One arginine stands out on the surface we are designing against: it is the only positive charge in a patch of prolines, aromatic rings and other mostly nonpolar residues, with a lone aspartate farther along. The patch belongs to an Orn/Lys/Arg decarboxylase C-terminal domain-containing protein from Actinomycetes, and our binder is a helical miniprotein of 94 residues.

Target sequence: MRIAGNLRLEQIMPPREAFFAEAEQVPVDKAAGRIAAEMLTPYPPGIPAALPGERFTEDVLVYLRTGVCSGMVVPDAMDASLSSVRVVRE

Starting binder: SRNELLEKFAEVALEVAKELGVSDDPFRAAIERRARKIKREKDKELAKVQLRSMYFLPALLLFPEGDGDPEITESAEERLRKAFEEALAAIKAQ

A model of the two together, with the target as the first chain:
């Protein structure tokens, strides 16, 4: 099950390949357009917003950031504050 | 116990990864970090979400199934699913 609508992301790289790729943490403000190297599942609702290998969009990053500020948790995130996200190194 | 079954699931995930040719430190660290988070989580519903998210990691290795011997992947999938269901049941029972 995946988040629907305008929050759906385009898969650029196979999830396994992205998860094991050389990766780095980047500030969330600079992550749009980068390829996710982690899975991000906000609770609520507990549905993945990003899988490894998907390209981050500004809309998804804003959703996650504003969600965390409002009490949402993203338990699989390396940086739980969502100040940074993990992306495939370019 | 819940923590015991969570540790068993983490062990199965690491065994499955090794059988499928994945034994590097980042994968091990990710599995271990998530198990520690679940052990500390007092909210039952959030713990279940965290466990399902943790299950995703070894599932990446099995799904899609193009990477390995079907007999090995079927055995690994069954062991992984069984360990996951036991851990999930333990969380539900707390």
């Amino acid at each position: 099950m995946r988040i629907a609508g305008n929050l759906r992301l385009e898969q650029i790289m196979p999830p396994r390949e992205a998860f094991f790729a050389e990766a780095e943490q980047v500030p969330v403000d600079k992550a749009a357009g980068r390829i996710a190297a982690e899975m991000l599942t906000p609770y609520p609702p507990g549905i993945p917003a990003a899988l490894p290998g998907e390209r981050f969009t500004e809309d998804v990053l804003v959703y996650l950031r504003t969600g965390v500020c409002s009490g949402m948790v993203v338990p699989d995130a390396m940086d739980a504050s969502l100040s940074s996200v993990r992306v495939v190194r370019e | 116990s819940r923590n015991e079954l969570l540790e068993k699931f983490a062990e199965v995930a690491l065994e499955v990864a090794k059988e499928l040719g994945v034994s590097d430190d980042p994968f091990r660290a990710a599995i271990e970090r998530r198990a520690r988070k679940i052990k500390r989580e007092k909210d039952k519903e959030l713990a279940k979400v965290q466990l399902r998210s943790m299950y995703f990691l070894p599932a990446l290795l099995l799904f899609p199934e193009g990477d390995g011997d079907p007999e090995i992947t079927e055995s690994a999938e069954e062991r992984l699913r069984k360990a996951f269901e036991e851990a999930l049941a333990a969380i539900k029972a707390q």

Every structure and outcome here comes from a computational model, so take each as plausible but untested. Each trial changes the binder and is compared with the current lead, which at first is the starting design.

## Trial 1: Positions 33, 34, 56 and 61

Changing arginine 33 to proline, arginine 34 to tyrosine, phenylalanine 56 to serine and leucine 61 to methionine is predicted to be strongly deleterious. In the current lead, the two arginines hydrogen-bond to the backbone of the target's Ala77 and Asp76, while Phe56 rests on its Met39 and Leu51, and Leu61 on its Arg16 and Phe20. The variant has no reliable placement. Proline cannot donate those bonds and may disturb helix 2, but we cannot single it out.

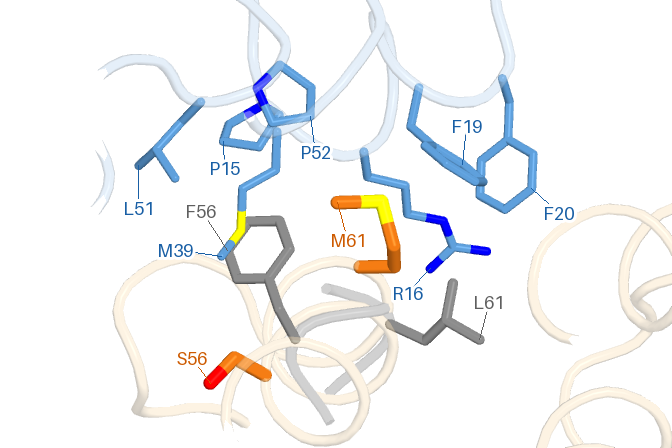
Leucine 61 to methionine and phenylalanine 56 to serine, overlaid on the earlier pose, with old side chains gray, new ones orange and target residues, including Arg16, Phe20 and Met39, blue. In every panel, a dashed line is a polar contact in that particular model; a bond that most other predictions lack is treated as absent in the text.

## Trial 2: Positions 22, 30, 53 and 56

With valine 22 to aspartate, alanine 30 to phenylalanine, serine 53 to arginine and phenylalanine 56 to tyrosine, the binder underperforms in silico. Val22 normally lies against the target's Phe20, Ala30 grazes its Phe19, and Ser53 hydrogen-bonds to its Asp76. No dependable pose emerges; a charge beside an aromatic ring and added bulk are both plausible causes.

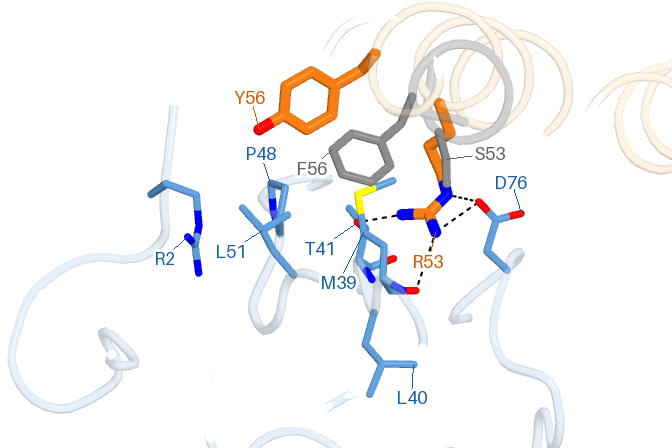
Serine 53 to arginine and phenylalanine 56 to tyrosine, with the target's Met39, Thr41 and Asp76.

## Trial 3: Along helix 3

Glutamate 45 to valine, glutamine 50 to tyrosine, serine 53 to tyrosine and phenylalanine 56 to leucine are together expected to reduce affinity sharply. In the current lead, Glu45 brushes the target's Tyr43 and Gln50 sits on its Pro75. The new pose is uncertain, but two tyrosines could crowd the area around the target's Pro75 and Asp76.

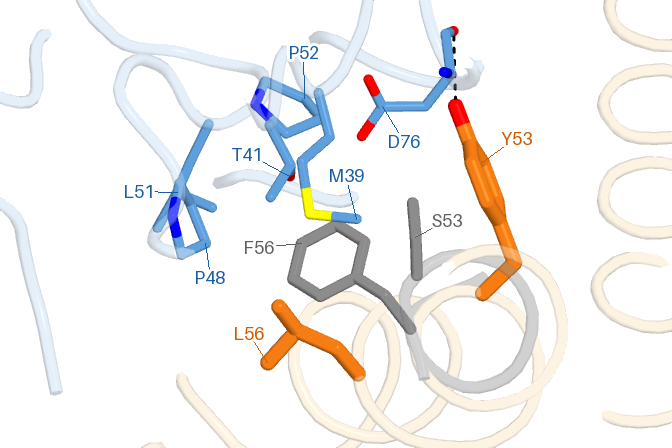
Serine 53 to tyrosine and phenylalanine 56 to leucine, beside the target's Met39, Leu51 and Asp76.

## Trial 4: A valine and three leucines

Next come valine 49 to isoleucine, leucine 57 to methionine, leucine 60 to arginine and leucine 61 to lysine, and the variant underperforms badly in silico. The original residues meet the target's Tyr43, Phe19, Pro15, and Arg16 with Phe20, respectively. The model cannot place this binder confidently, perhaps because two positive charges now face a nonpolar patch bearing its own arginine.

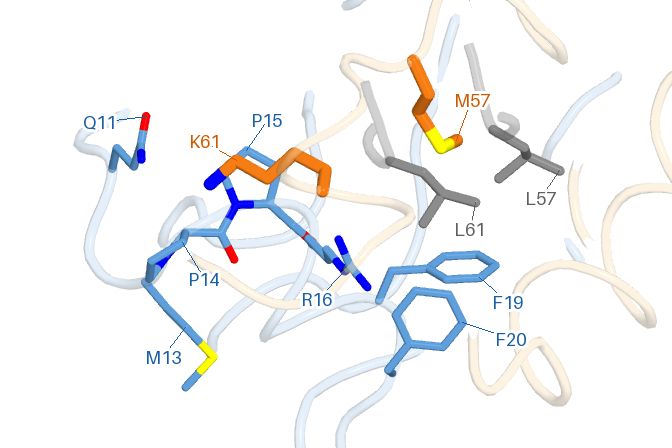
Leucine 61 to lysine and leucine 57 to methionine, overlaid on the earlier pose near the target's Arg16, Phe19 and Phe20.

## Trial 5: Positions 30, 34, 50 and 53

For alanine 30 to arginine, arginine 34 to glycine, glutamine 50 to alanine and serine 53 to phenylalanine, the predicted effect is severely deleterious. No trustworthy pose results. Glycine may loosen helix 2, alanine offers the target's Pro75 less surface, and phenylalanine cannot make serine's hydrogen bond to the target's Asp76.

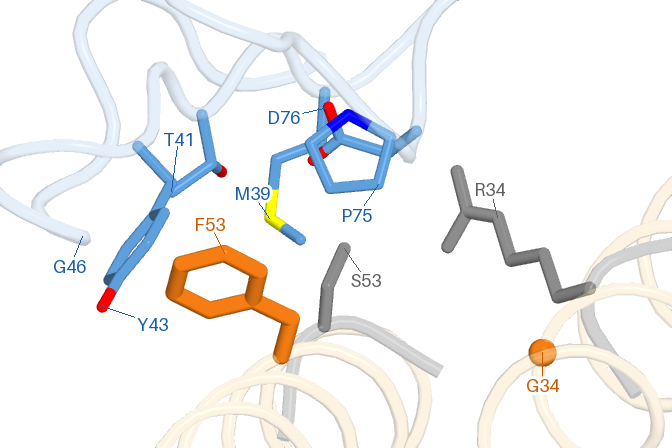
Serine 53 to phenylalanine and arginine 34 to glycine, around the target's Thr41, Pro75 and Asp76.

## Trial 6: Positions 27 and 46

Taking phenylalanine 27 to glutamine and leucine 46 to threonine is expected to reduce affinity greatly. Phe27 nestles against the target's Phe19 and Phe20, and Leu46 against its Tyr43 and Val73. Both replacements are more polar, so weaker hydrophobic packing is a reasonable guess, though we have no firm pose to inspect.

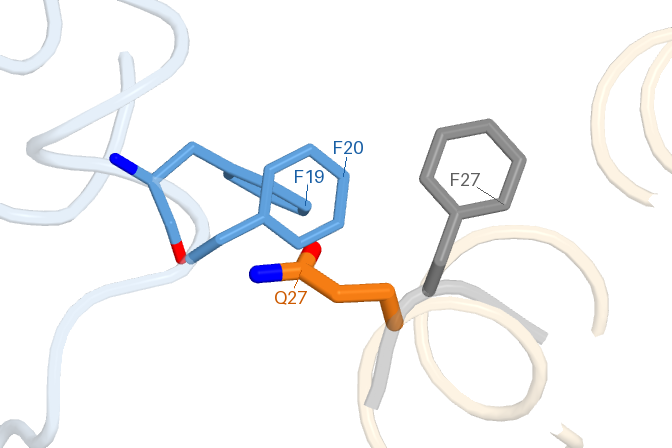
Phenylalanine 27 to glutamine, overlaid on the earlier pose by the target's Phe19 and Phe20.

## Trial 7: Helix 2 and the C-terminus

The pair arginine 34 to glutamine and glutamine 94 to glutamate is predicted to be beneficial. Arg34 packs against the target's Asp76 and bonds to its backbone, whereas Gln34 only skims it, and position 94 makes no lasting contact in either form. The contacts do not explain the gain. Both changes carry forward into the current lead.

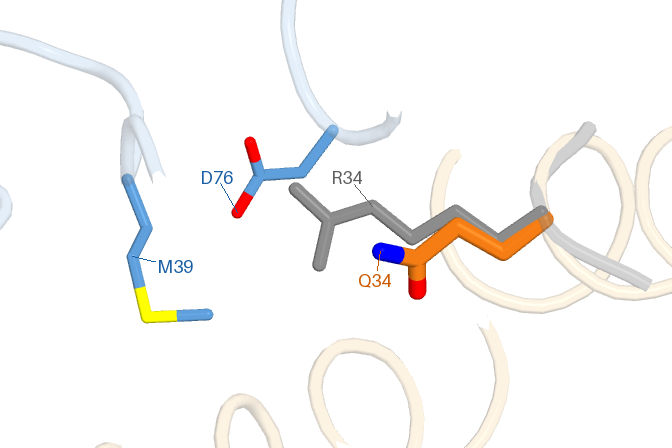
Arginine 34 to glutamine, with the target's Met39 and Asp76.

## Trial 8: Positions 27, 37, 53 and 56

Phenylalanine 27 to valine, lysine 37 to leucine, serine 53 to aspartate and phenylalanine 56 to aspartate give a binder that heavily underperforms in silico. Its placement is unresolved. Valine offers the target's aromatic pair less surface, leucine cannot make Lys37's hydrogen bond to the backbone of the target's Pro75, and Asp53 might repel the target's Asp76.

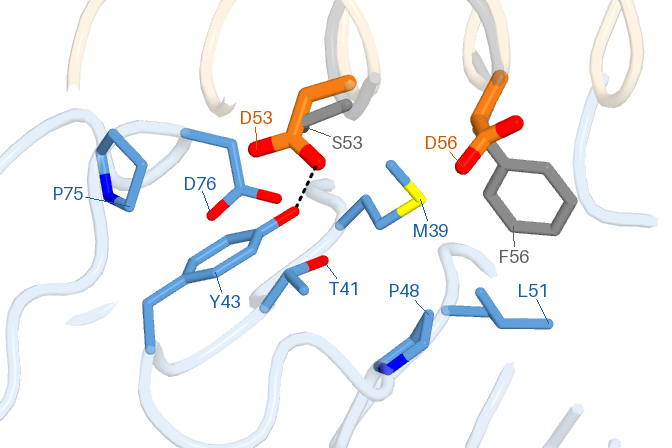
Serine 53 to aspartate and phenylalanine 56 to aspartate, near the target's Met39, Pro48 and Asp76.

## Trial 9: Positions 27 and 46 again

We now change phenylalanine 27 to isoleucine and leucine 46 to tyrosine, and affinity is expected to fall steeply. Again the model finds no convincing pose. Isoleucine is still hydrophobic, so shape may matter too: it lacks a flat ring for the target's phenylalanines, while tyrosine may fit poorly where Leu46 meets the target's Val73.

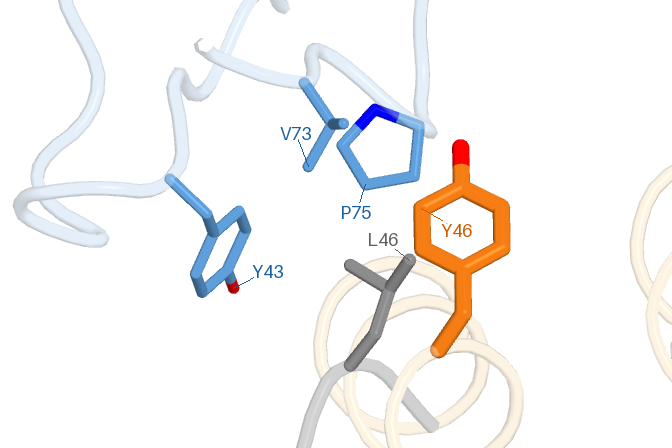
Leucine 46 to tyrosine, beside the target's Tyr43, Val73 and Pro75.

## Trial 10: Positions 7, 24, 56 and 64

Glutamate 7 to serine, aspartate 24 to asparagine, phenylalanine 56 to glutamate and proline 64 to tyrosine are jointly predicted to be neutral. Position 7 stays off the interface, and Asn24 keeps the contact with the target's Phe20. Glu56 only grazes the target's Met39 and Pro48, where Phe56 packs, while Tyr64 settles on the target's Pro15.

The binder's Pro26 also gives way to Leu61 on the target's Phe20, and its Leu62 gains a backbone hydrogen bond to the target's Arg16. Gains may offset losses, but evidently the ring at 56 is dispensable in this setting. The current lead stays.

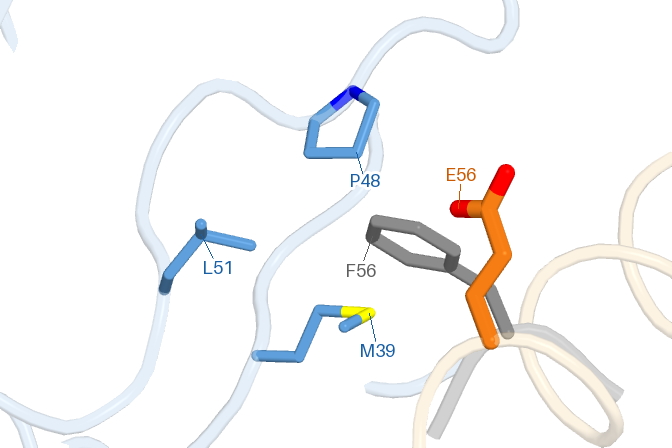
Phenylalanine 56 to glutamate, with the target's Met39, Pro48 and Leu51.

## Trial 11: The loop after helix 3

With proline 64 to glutamate and aspartate 69 to proline, the design outperforms the current lead in silico. Pro64 hardly reaches the target's Arg16, but Glu64 lies against it and hydrogen-bonds to its backbone, and the binder's Leu61 gains contact there too. Position 69 has no steady contact, although proline could stiffen the loop. The closer fit to Arg16 may explain the result, and we keep both changes.

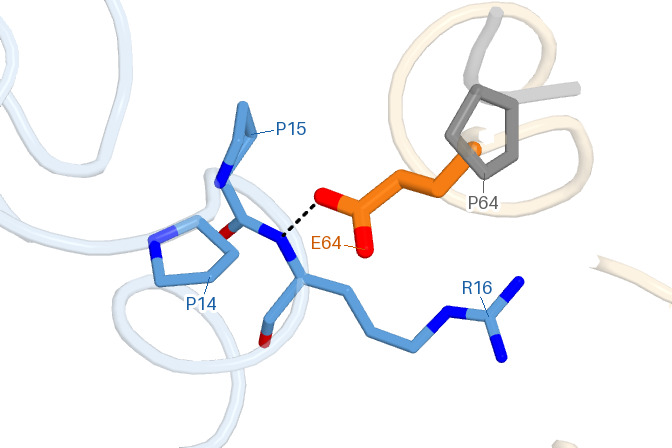
Proline 64 to glutamate, by the target's Pro14, Pro15 and Arg16.

## Trial 12: Positions 49 and 64

Changing valine 49 to isoleucine and glutamate 64 to glutamine is predicted to be highly deleterious. Ile49 keeps the target's Tyr43 but loses its Gly46, and the binder's Leu46 slips off the target's Pro75. Gln64 still touches the target's Arg16, without the hydrogen bond or the complementary charge. Extra bulk at 49, the neutralized 64, or both could be responsible.

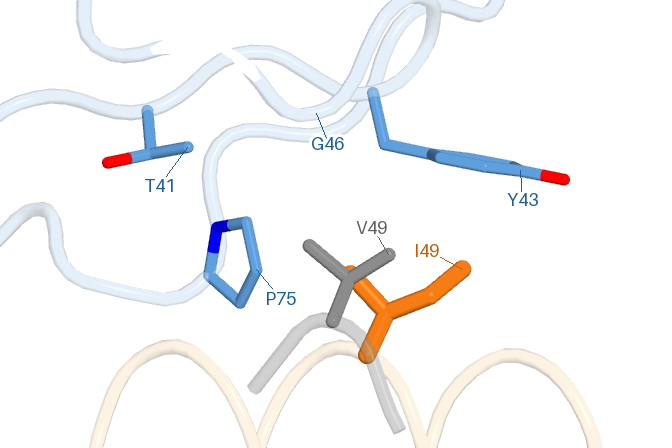
Valine 49 to isoleucine, near the target's Thr41, Tyr43 and Gly46.

## Trial 13: Two histidines

Glutamine 50 to histidine with leucine 62 to histidine is expected to reduce affinity substantially. In the current lead, Gln50 covers the target's Pro75 and Leu62 makes a backbone hydrogen bond to its Arg16. Histidine retains that backbone, so any harm at 62 is probably indirect. Without a credible pose, the cause stays open.

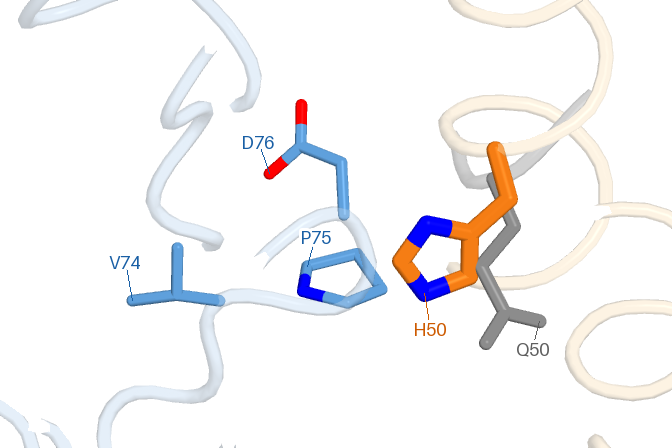
Glutamine 50 to histidine, overlaid on the earlier pose by the target's Val74, Pro75 and Asp76.

## Trial 14: Positions 60 and 67

After leucine 60 to phenylalanine and aspartate 67 to asparagine, the binder underperforms by a wide margin in silico. Leu60 fits against the target's Pro15 and Leu51, and Asp67 forms a salt bridge with its Arg16. The variant's pose is doubtful, but a ring may be too bulky at 60, and asparagine lacks the charge for that bridge.

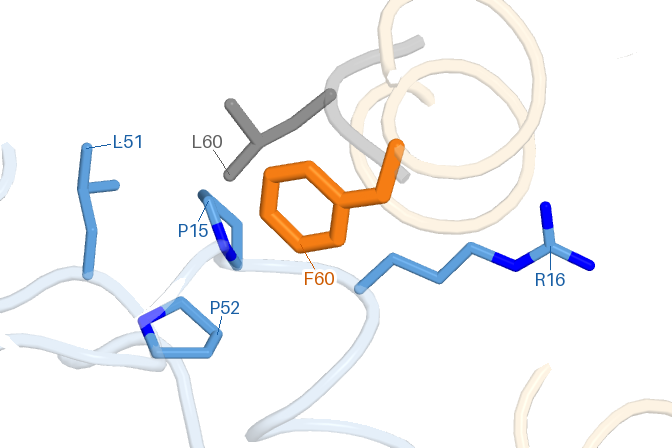
Leucine 60 to phenylalanine, among the target's Pro15, Arg16 and Leu51.

## Trial 15: Positions 12, 49, 50 and 65

Valine 12 to alanine, valine 49 to serine, glutamine 50 to methionine and glutamate 65 to aspartate are together expected to enhance affinity greatly. Positions 12 and 65 make no regular contact. Ser49 retains the target's Tyr43 but not its Gly46, and Met50 takes over on its Pro75, where a flexible nonpolar chain plausibly suits the proline ring.

The interface also shifts: the binder's Val22, Gln34 and Leu57 gain packing on the target's Arg16, Asp76 and Met39, respectively, while Leu46, Ser53 and Leu61 lose packing on its Pro75, Asp76 and Arg16. We cannot credit any single change, and all four enter the current lead.

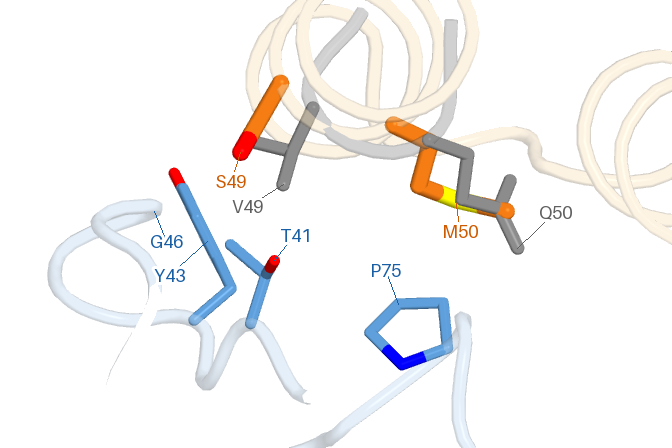
Valine 49 to serine and glutamine 50 to methionine, with the target's Tyr43, Gly46 and Pro75.

## Trial 16: Positions 33 and 46

The combination of arginine 33 to tyrosine and leucine 46 to valine is predicted to be markedly deleterious. Arg33 hydrogen-bonds to the backbone of the target's Ala77 and Met78; tyrosine keeps only Ala77. The shorter Val46 loses the target's Tyr43 and scarcely reaches its Val73. Recent gains at the binder's Gln34 and Leu57 vanish too, suggesting a broader loosening.

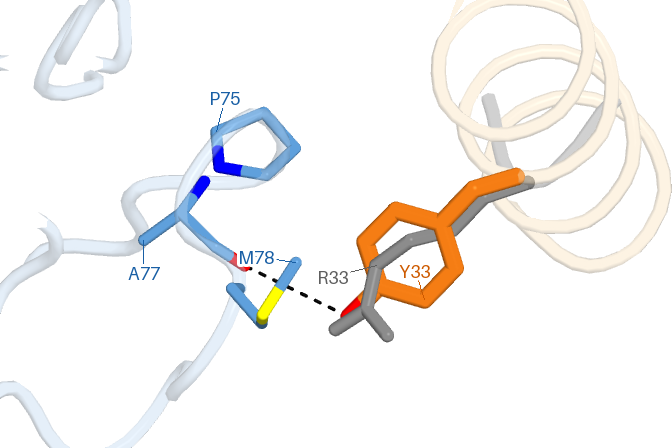
Arginine 33 to tyrosine, facing the target's Pro75, Ala77 and Met78.

## Trial 17: Neighboring leucines

Leucine 60 to tyrosine plus leucine 61 to lysine is expected to reduce affinity drastically. In the current lead, these leucines cover the target's Pro15, Phe19 and Leu51, and Leu61 makes a backbone hydrogen bond to its Arg16. No stable placement appears, possibly reflecting bulk at 60 and a positive charge near that arginine.

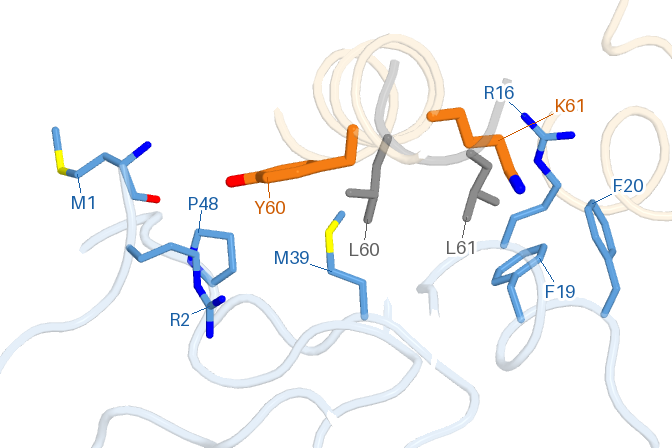
Leucine 61 to lysine and leucine 60 to tyrosine, with the target's Arg16, Phe19 and Phe20.

## Trial 18: Positions 33 and 60

With arginine 33 to histidine and leucine 60 to valine, the variant strongly underperforms in silico. His33 bonds to the backbone of the target's Pro75 and Ala77, giving up Met78, while Val60 keeps the target's Pro15 but loses its Leu51. Both replacements are shorter, so lost reach is a likely explanation.

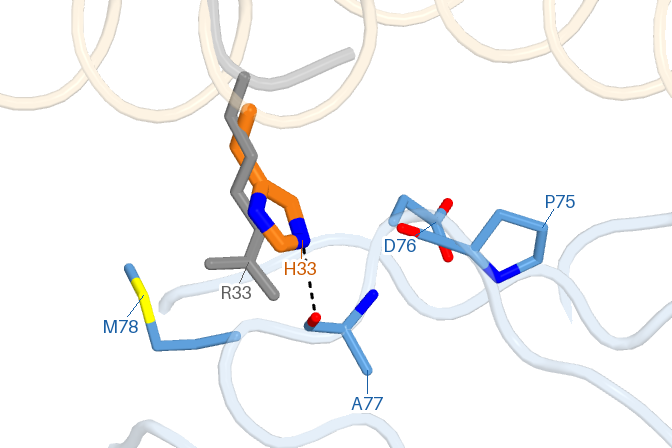
Arginine 33 to histidine, near the target's Pro75, Ala77 and Met78.

## What this target wants

The best design overall comes from trial 15 and carries the changes of trials 7, 11 and 15. It far outperforms the start in silico, with a confidently modelled interface.

Final binder: SRNELLEKFAEAALEVAKELGVSDDPFRAAIERQARKIKREKDKELAKSMLRSMYFLPALLLFEDGDGPPEITESAEERLRKAFEEALAAIKAE

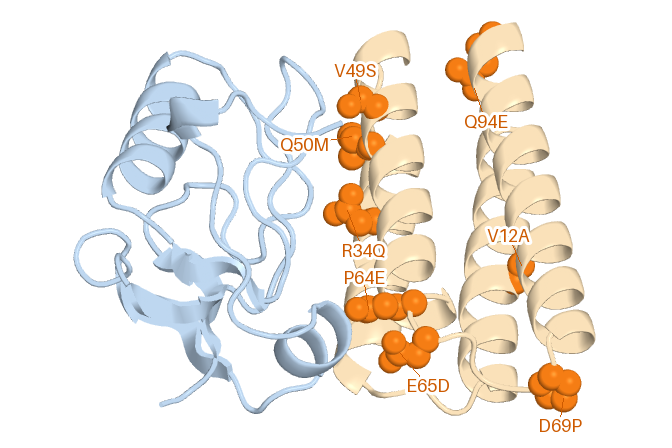
The final complex, with the target pale blue, the binder pale orange and side chains that differ from the start as orange spheres.

Because changes always come in groups, these preferences are inferences. The predictions favor a hydrophobic face: binder Phe27 on the target's Phe19 and Phe20, and leucines at 57, 60 and 61 across its Pro15, Phe19, Met39 and Leu51. Near the target's Tyr43, Val73 and Pro75, they favor leucine at binder position 46, a small residue at 49 and methionine at 50. Position 53 is best kept small, while 56 shows some tolerance.

On the polar side, they favor binder Arg33 and Lys37 donating hydrogen bonds to the target's backbone from Pro75 to Met78, with glutamine sufficing at 34. The target's Arg16 is best met by backbone hydrogen bonds from binder residues 61 and 62 and an acidic loop. There Asp67 supplies the salt bridge, and Glu64 is retained, though it is not among the final design's main contacts.

The predictions argue against positive charge at binder positions 60 and 61, bulky side chains at 53, and replacements that lose the shape or reach of Phe27, Arg33, Leu46 or Leu60.